Nanobody design against Clostridium YyaC

The target is YyaC, a putative sporulation protein from Clostridium, and the binder is a nanobody, numbered sequentially along its chain.

Target sequence: MLSLSVYYEDEDASIKLGKFIKEIININEKVIIVCIGTDKYICDCLGPLVGSLLVDSKIPLNVYGVLNNPIHSINFEETTKEIINLYPDYKIIAIDGYLGNEEEIGYIHFGEGGINPGAAVYKKHSPIGDYAIKAVIQNVEVSDYLLKLPIRLRYIFKIATIIRDAFKYAYEI

Starting nanobody: DVQLVESGGGLVQPGGSLRLSCAASESIYGFSDMAWYRQGPGEQRELVAVIPDNGRTKYADSVKGRFTISRDNAKNMVYLLMSNLRPEDTAVYYCNRHFGDPWGQGTQVTVSS

Predicted complex (target, then binder):
Amino acid sequence: MLSLSVYYEDEDASIKLGKFIKEIININEKVIIVCIGTDKYICDCLGPLVGSLLVDSKIPLNVYGVLNNPIHSINFEETTKEIINLYPDYKIIAIDGYLGNEEEIGYIHFGEGGINPGAAVYKKHSPIGDYAIKAVIQNVEVSDYLLKLPIRLRYIFKIATIIRDAFKYAYEI
Amino acid sequence: DVQLVESGGGLVQPGGSLRLSCAASESIYGFSDMAWYRQGPGEQRELVAVIPDNGRTKYADSVKGRFTISRDNAKNMVYLLMSNLRPEDTAVYYCNRHFGDPWGQGTQVTVSS
Repeated sequence: MLSLSVYYEDEDASIKLGKFIKEIININEKVIIVCIGTDKYICDCLGPLVGSLLVDSKIPLNVYGVLNNPIHSINFEETTKEIINLYPDYKIIAIDGYLGNEEEIGYIHFGEGGINPGAAVYKKHSPIGDYAIKAVIQNVEVSDYLLKLPIRLRYIFKIATIIRDAFKYAYEI
Repeated sequence: DVQLVESGGGLVQPGGSLRLSCAASESIYGFSDMAWYRQGPGEQRELVAVIPDNGRTKYADSVKGRFTISRDNAKNMVYLLMSNLRPEDTAVYYCNRHFGDPWGQGTQVTVSS
């Protein structure tokens, strides 16, 4: 399976990711973007922030999961089932932020296969997406004390902007 | 919260046309997907049409070719142009964000021979 990882501080991160999206996904294919998360917590807002930035960029794709209408743990199962039924011939690109190893913090991963929110720790869901963009926001092994440390919105925003700009590159807008 | 006010319903003969309007309040980030739904007597609310900001519209099979959804983001308006109306189109019509809450009052459409 083909995959790419880019670091958010790399000057060419958006271009590398955009080129890879363009190579893997035929831009003439039927594609929708599904962004997962909620704006209630900065650590969980990457998805809907990307979704809103994509809509604002005028990308010619259906985008689900935006700040005003997020897809989160409570509505995930019902919403994703309906999306799949409504768009049976579409490729789905799922976008989410997650916790990972310390050495992966700030990396944006693109690859085949879907996202399975909550599946690693709690209960299994069917994954959503034929492709996934996963950004490592924070260390999964941080103690409870360290989990209370603030995550800067500008950090999340910079990652979201890189993903938005990658799609702009891939779709030539 | 987004406030939604539907209008334009009424009594119409089969084969007639109506244009429904939905006024939405301003949102910080605007609206992504907007949708029209309908609920007939004793039935569950069903999706009629979906319009995104940038992507493709979708229609329920029962209305495809007869109904047209449109939006005007500058005015925060969503429209449903209904043509060639049939008695089975009789319902209360609601607009909402796709997968959104809460619901407005809706607007009644009655198609009567």

The site spans the target's stretch from Val55 to Asn69, which is mostly loop, and a helical face bearing Thr79, Glu82, Ile83 and Leu86, followed by Tyr87 and Tyr90. All structures and outcomes here are computed, so each verdict reflects a model's prediction and no laboratory measurement. Every step modifies the best design so far, called the reference, and is compared with it.

Step 1. S27G replaces a CDR1 serine with no steady target contact. R56L replaces a CDR2 arginine that hydrogen-bonds to the target's Tyr90 and, through its own backbone, to Asn62. The pair is predicted to diminish binding, and the starting design remains the reference. The model cannot place the variant with confidence. Leucine lacks arginine's polar tip, a plausible cost, but the glycine could also loosen CDR1.

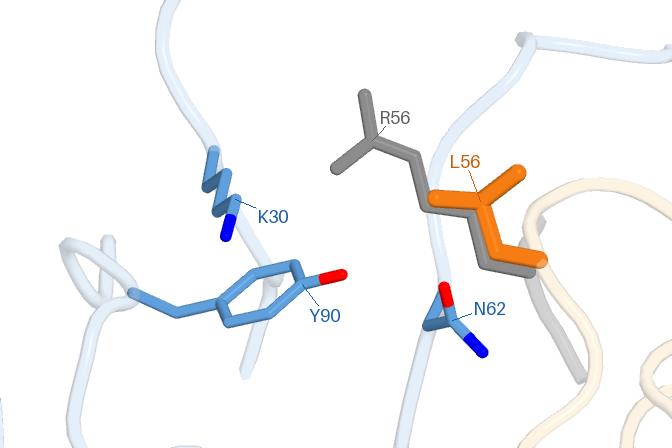
R56L is shown near the target's Lys30, Asn62 and Tyr90, with the old side chain gray, the new one orange and target residues blue. Throughout, dashed lines are the polar contacts of just the one model drawn; the text counts only contacts that most of the models share.

Step 2. Y29Q changes a CDR1 tyrosine that makes no lasting contact, and D53N changes a CDR2 aspartate resting against the target's Val55. Together they are predicted to boost binding, and both enter the reference. Gln29 grazes the target's Val55 and Asp56, Asn53 still packs on Val55, and the binder's His98 loses a backbone hydrogen bond to the target's Asn69. These contacts hardly explain the gain, though removing a charge beside a hydrophobic valine may help.

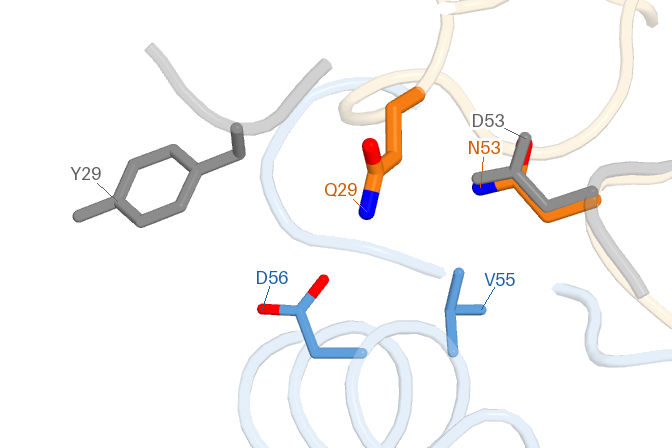
Y29Q and D53N are shown by the target's Val55 and Asp56, with the old binder laid onto the new pose.

Step 3. D33N alters a CDR1 aspartate that packs on and hydrogen-bonds to the target's Tyr64, while V50T alters a CDR2 valine that only brushes that tyrosine. The model predicts a boost in binding, so both are carried forward. Asn33 keeps the packing but now bonds to the target's Val63 backbone, and Thr50 lightly touches Tyr64 and Leu86. The binder's Phe31 also gains a backbone bond to the target's Asn69. An amide can donate hydrogen bonds as well as accept them, which may suit exposed backbone, although neither replacement is tested alone.

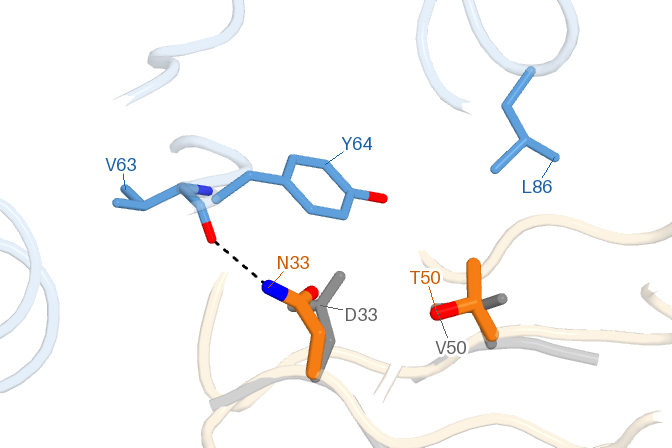
D33N and V50T are shown with the target's Val63, Tyr64 and Leu86.

Step 4. P52R replaces a CDR2 proline in faint contact with the target's Asn62. F99I replaces the CDR3 phenylalanine that packs on the target's Tyr64, Thr79, Glu82 and Ile83. This combination is predicted to diminish binding sharply and is dropped. No reliable pose emerges. Isoleucine may cover the patch less well than a flat ring, or a long arginine may disturb the loop that proline holds in shape.

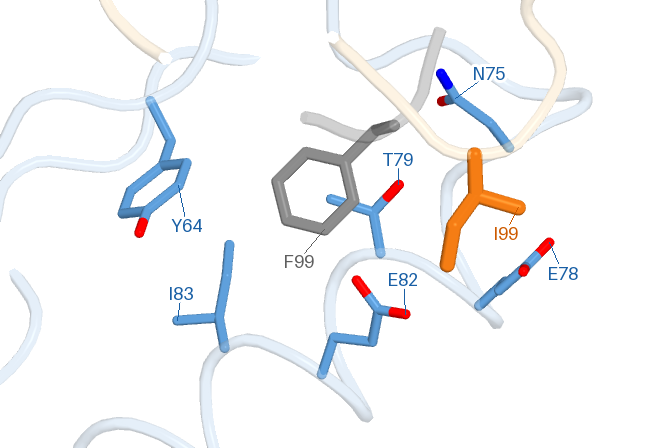
F99I is shown near the target's Tyr64, Thr79, Glu82 and Ile83, with the variant laid onto the earlier design's pose.

Step 5. In CDR1, F31I changes a residue that packs on the target's Asn68. In CDR3, H98Y changes one that packs on Tyr64. Both old residues also bond through their backbones to the target's Asn69. Predicted binding is greatly diminished, and the reference stands. The variant's placement is uncertain, so the cause is a guess: tyrosine may be too large for the histidine's space, or branched isoleucine may reshape CDR1.

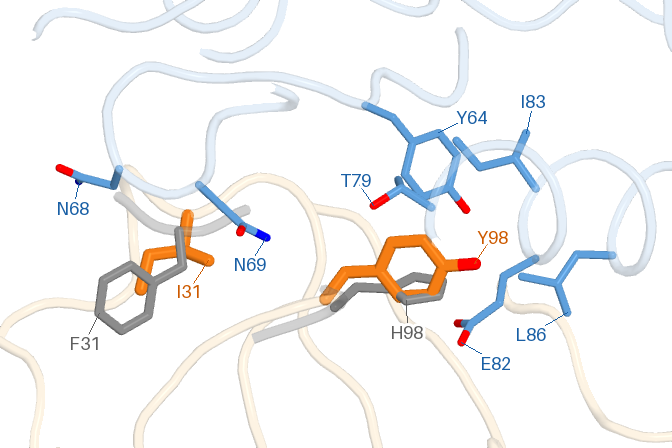
H98Y and F31I are shown among target residues including Tyr64, Asn68 and Asn69.

Step 6. G55D adds a side chain in CDR2, where glycine just skims the target's Leu61 and Asn62. This single replacement is predicted to boost binding and joins the reference. Asp55 packs on the target's Asn62 and hydrogen-bonds to Tyr90, while the binder's Ser32 gains a bond to the Val63 backbone. In exchange, the binder's Asn53 and Asn54 lose contacts with the target's Val55, Phe31 loses its backbone bond, and Arg56 nears the target's like-charged Lys30. The new polar anchor apparently outweighs these costs.

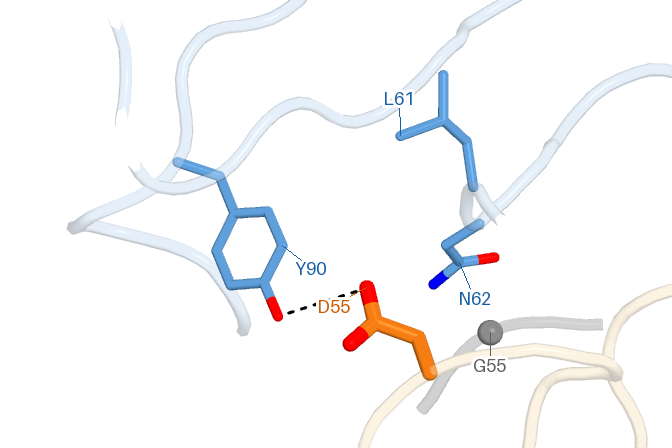
G55D is shown with the target's Leu61, Asn62 and Tyr90.

Step 7. G30E replaces a CDR1 glycine that lightly touches the target's Val66 and Asn68, and F99N replaces the ring lying on Tyr64, Thr79, Glu82 and Ile83. The two are predicted to diminish binding severely, and neither is kept. Glu30 hydrogen-bonds to the target's Asn68, and Asn99 to Thr79 and Glu82. However, the ring's packing is gone, and the binder's His98 loses its bonds to Tyr64 and Asn69. The new polar contacts probably cannot make up for this, and Glu30 may carry its own cost.

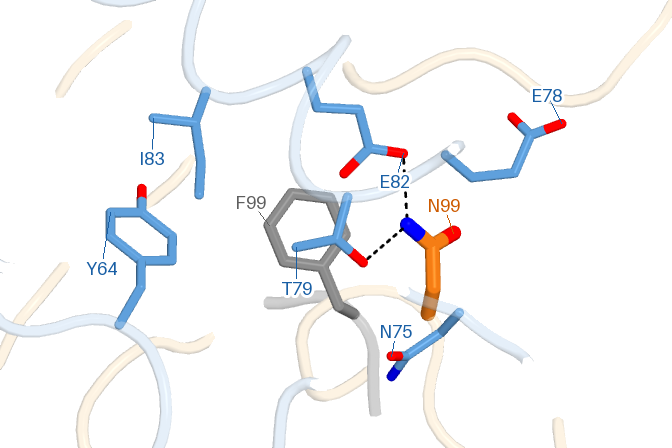
F99N is shown with target residues including Tyr64, Thr79, Glu82 and Ile83.

Step 8. G30K replaces the same glycine by the target's Val66 and Asn68. N33P replaces an asparagine that now bonds to the target's Asn62 and Val63 backbone while packing on Tyr64. A steep fall in binding is predicted, leaving the reference unchanged. Lys30 packs on Asn68 and Pro33 still meets Tyr64, but both of the asparagine's hydrogen bonds vanish. That loss is a likely contributor, and exchanging a glycine and adding a proline could also strain CDR1.

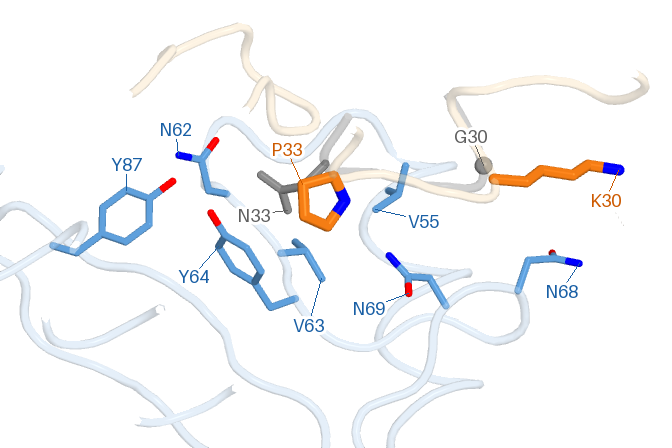
N33P and G30K are shown with target residues including Asn62, Val63, Tyr64 and Asn68.

Step 9. F99S alone replaces the CDR3 ring that contacts the target's Tyr64, Thr79, Glu82 and Ile83. It is predicted to diminish binding greatly and is discarded. Ser99 touches the target's Glu78 and hydrogen-bonds to Glu82, as does the binder's framework Tyr37, but neighboring His98 loses its hold on Tyr64. This isolates position 99: the ring seems to supply nonpolar packing, and support for His98, that extra hydrogen bonds do not replace.

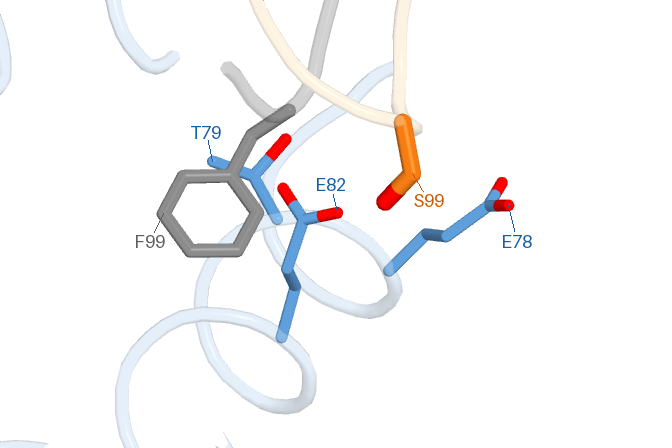
F99S is shown by the target's Glu78, Thr79 and Glu82, with the old binder laid onto the new pose.

Step 10. F31L changes the CDR1 residue packed on the target's Asn68, and N33W changes the one engaging Asn62, Val63 and Tyr64. The prediction is for much diminished binding, so both are set aside. The model finds no convincing arrangement for the complex. Tryptophan may be too bulky to sit against the target's backbone, though the loss of the Phe31 ring could matter too.

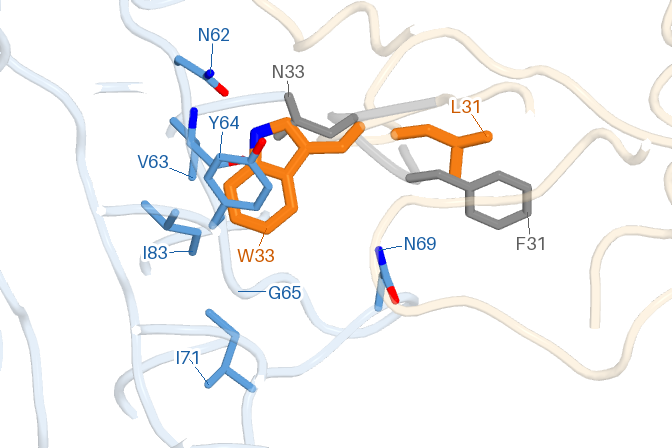
N33W and F31L are shown near the target's Asn62, Val63, Tyr64 and Asn69, with the variant laid onto the earlier design's pose.

Step 11. T50V restores the original CDR2 valine where threonine grazes the target's Tyr64 and Tyr87. K58Y replaces a CDR2 lysine that bonds to the target's Leu86 backbone and packs on Tyr87. Binding is predicted to get a boost, and this variant becomes the reference. Val50 makes the same light contacts, while Tyr58 gives up the hydrogen bond and packs on both Leu86 and Tyr87. The binder's His98 loses a bond to the target's Glu82. An aromatic ring plausibly suits the two hydrophobic side chains, but the valine's share is not separated.

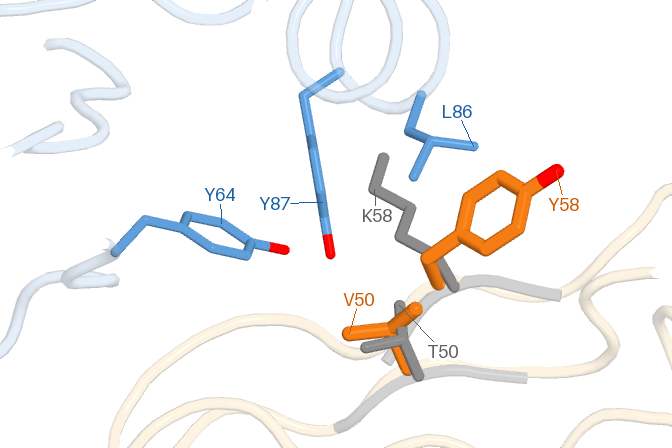
K58Y and T50V are shown with the target's Tyr64, Leu86 and Tyr87.

Step 12. G30F puts a ring where the CDR1 glycine skims the target's Val66 and Asn68. This replacement is predicted to diminish binding and is not retained. Phe30 only brushes those residues and the target's Asp56, so its bulk buys little. Since the glutamate and lysine variants also fare poorly, the loop may depend on glycine's small size or flexibility.

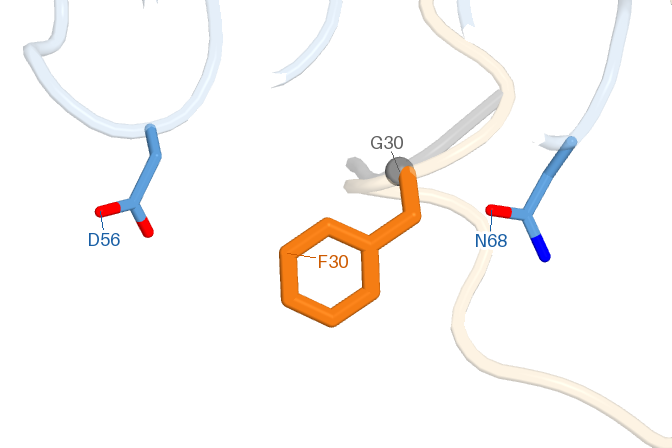
G30F is shown near the target's Asp56 and Asn68.

Step 13. D55N changes the CDR2 aspartate that bonds to the target's Tyr90 and Asn62 backbone. H98K changes the CDR3 histidine that packs on Tyr64 and bonds to it and to Asn69. Together they are predicted to diminish binding heavily, and the reference holds. No trustworthy pose is obtained. Flexible lysine may be a poor stand-in for the compact ring, or the binder may need the charge at position 55.

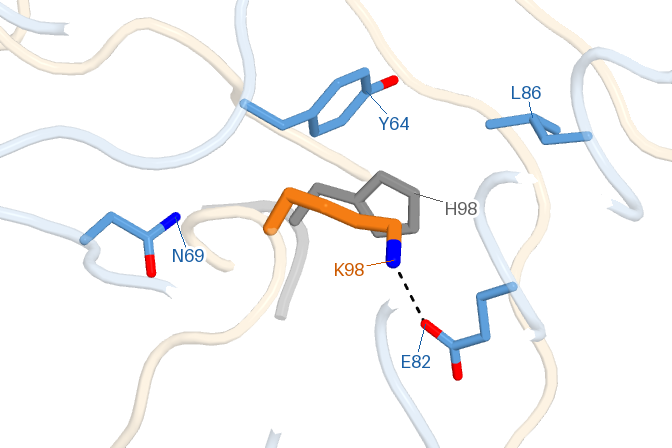
H98K is shown with the target's Tyr64, Asn69, Glu82 and Leu86.

Step 14. Q29V replaces a CDR1 glutamine in glancing contact with the target's Val55 and Lys58. Predicted binding is essentially unchanged, so Gln29 stays. Val29 still grazes the target's Val55, and the binder's Arg56 gains a backbone bond to Tyr87. The position appears peripheral enough to accept either side chain.

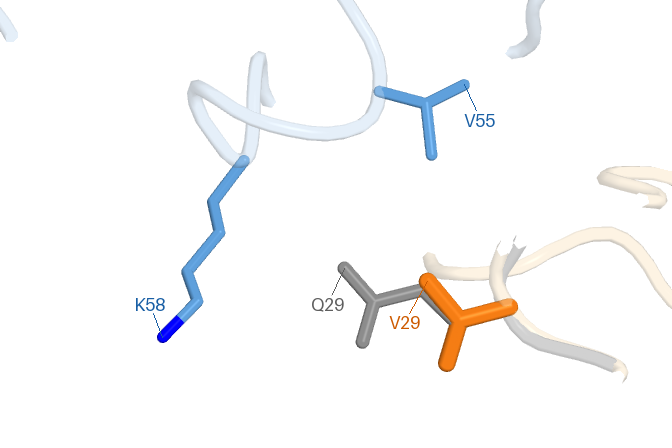
Q29V is shown by the target's Val55 and Lys58.

Step 15. S32E replaces the CDR1 serine bonded to the target's Val63 backbone, and F99I replaces the ring on Tyr64, Thr79, Glu82 and Ile83. The pair is predicted to diminish binding markedly and is rejected. The variant's pose is unresolved. Glutamate may be too long and too charged for the serine's place. Both F99I variants fare badly, suggesting that hydrophobicity alone is insufficient, though each carries a second replacement.

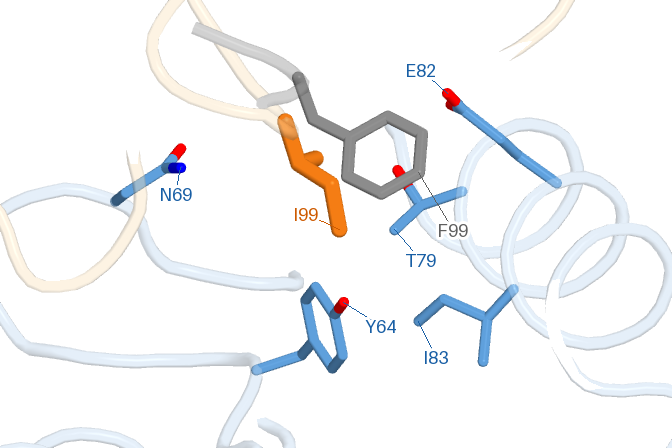
F99I is shown with the target's Tyr64, Asn69, Thr79, Glu82 and Ile83.

The best design is the reference from step 11, which differs from the start by Y29Q, D33N, D53N, G55D and K58Y. It is predicted to bind far better than the starting nanobody, with a confidently modelled interface.

Final nanobody: DVQLVESGGGLVQPGGSLRLSCAASESIQGFSNMAWYRQGPGEQRELVAVIPNNDRTYYADSVKGRFTISRDNAKNMVYLLMSNLRPEDTAVYYCNRHFGDPWGQGTQVTVSS

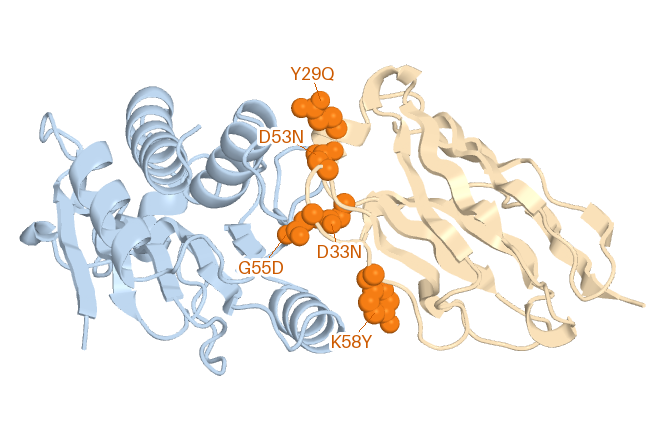
The whole final complex is shown with the target pale blue, the binder pale orange and the side chains that differ from the start as orange spheres.

The predictions favor a binder that surrounds the target's Tyr64. Phenylalanine at binder position 99, the best-supported requirement, covers that tyrosine along with Thr79, Glu82 and Ile83. Beside it, His98 engages the target's Tyr64 and Asn69, while Phe31 and Arg97 contact Asn68. Along the target's Asn62 and Val63, the predictions favor short hydrogen-bonding side chains: the binder's Ser32, Asn33 and Asp55, the last also reaching Tyr90. The target's Leu86 and Tyr87 appear to suit hydrophobic packing, supplied by Tyr58 with framework Leu47 on Leu86. The binder's Arg56 forms a salt bridge with the target's Asp89 and packs on Tyr90, despite lying near Lys30.

The predictions argue against trading the ring at binder position 99 for a small polar group, and against enlarging Gly30. Proline or tryptophan at 33, glutamate at 32 and replacements of Pro52, Arg56, Phe31 or His98 also look risky, though that evidence comes only from paired changes.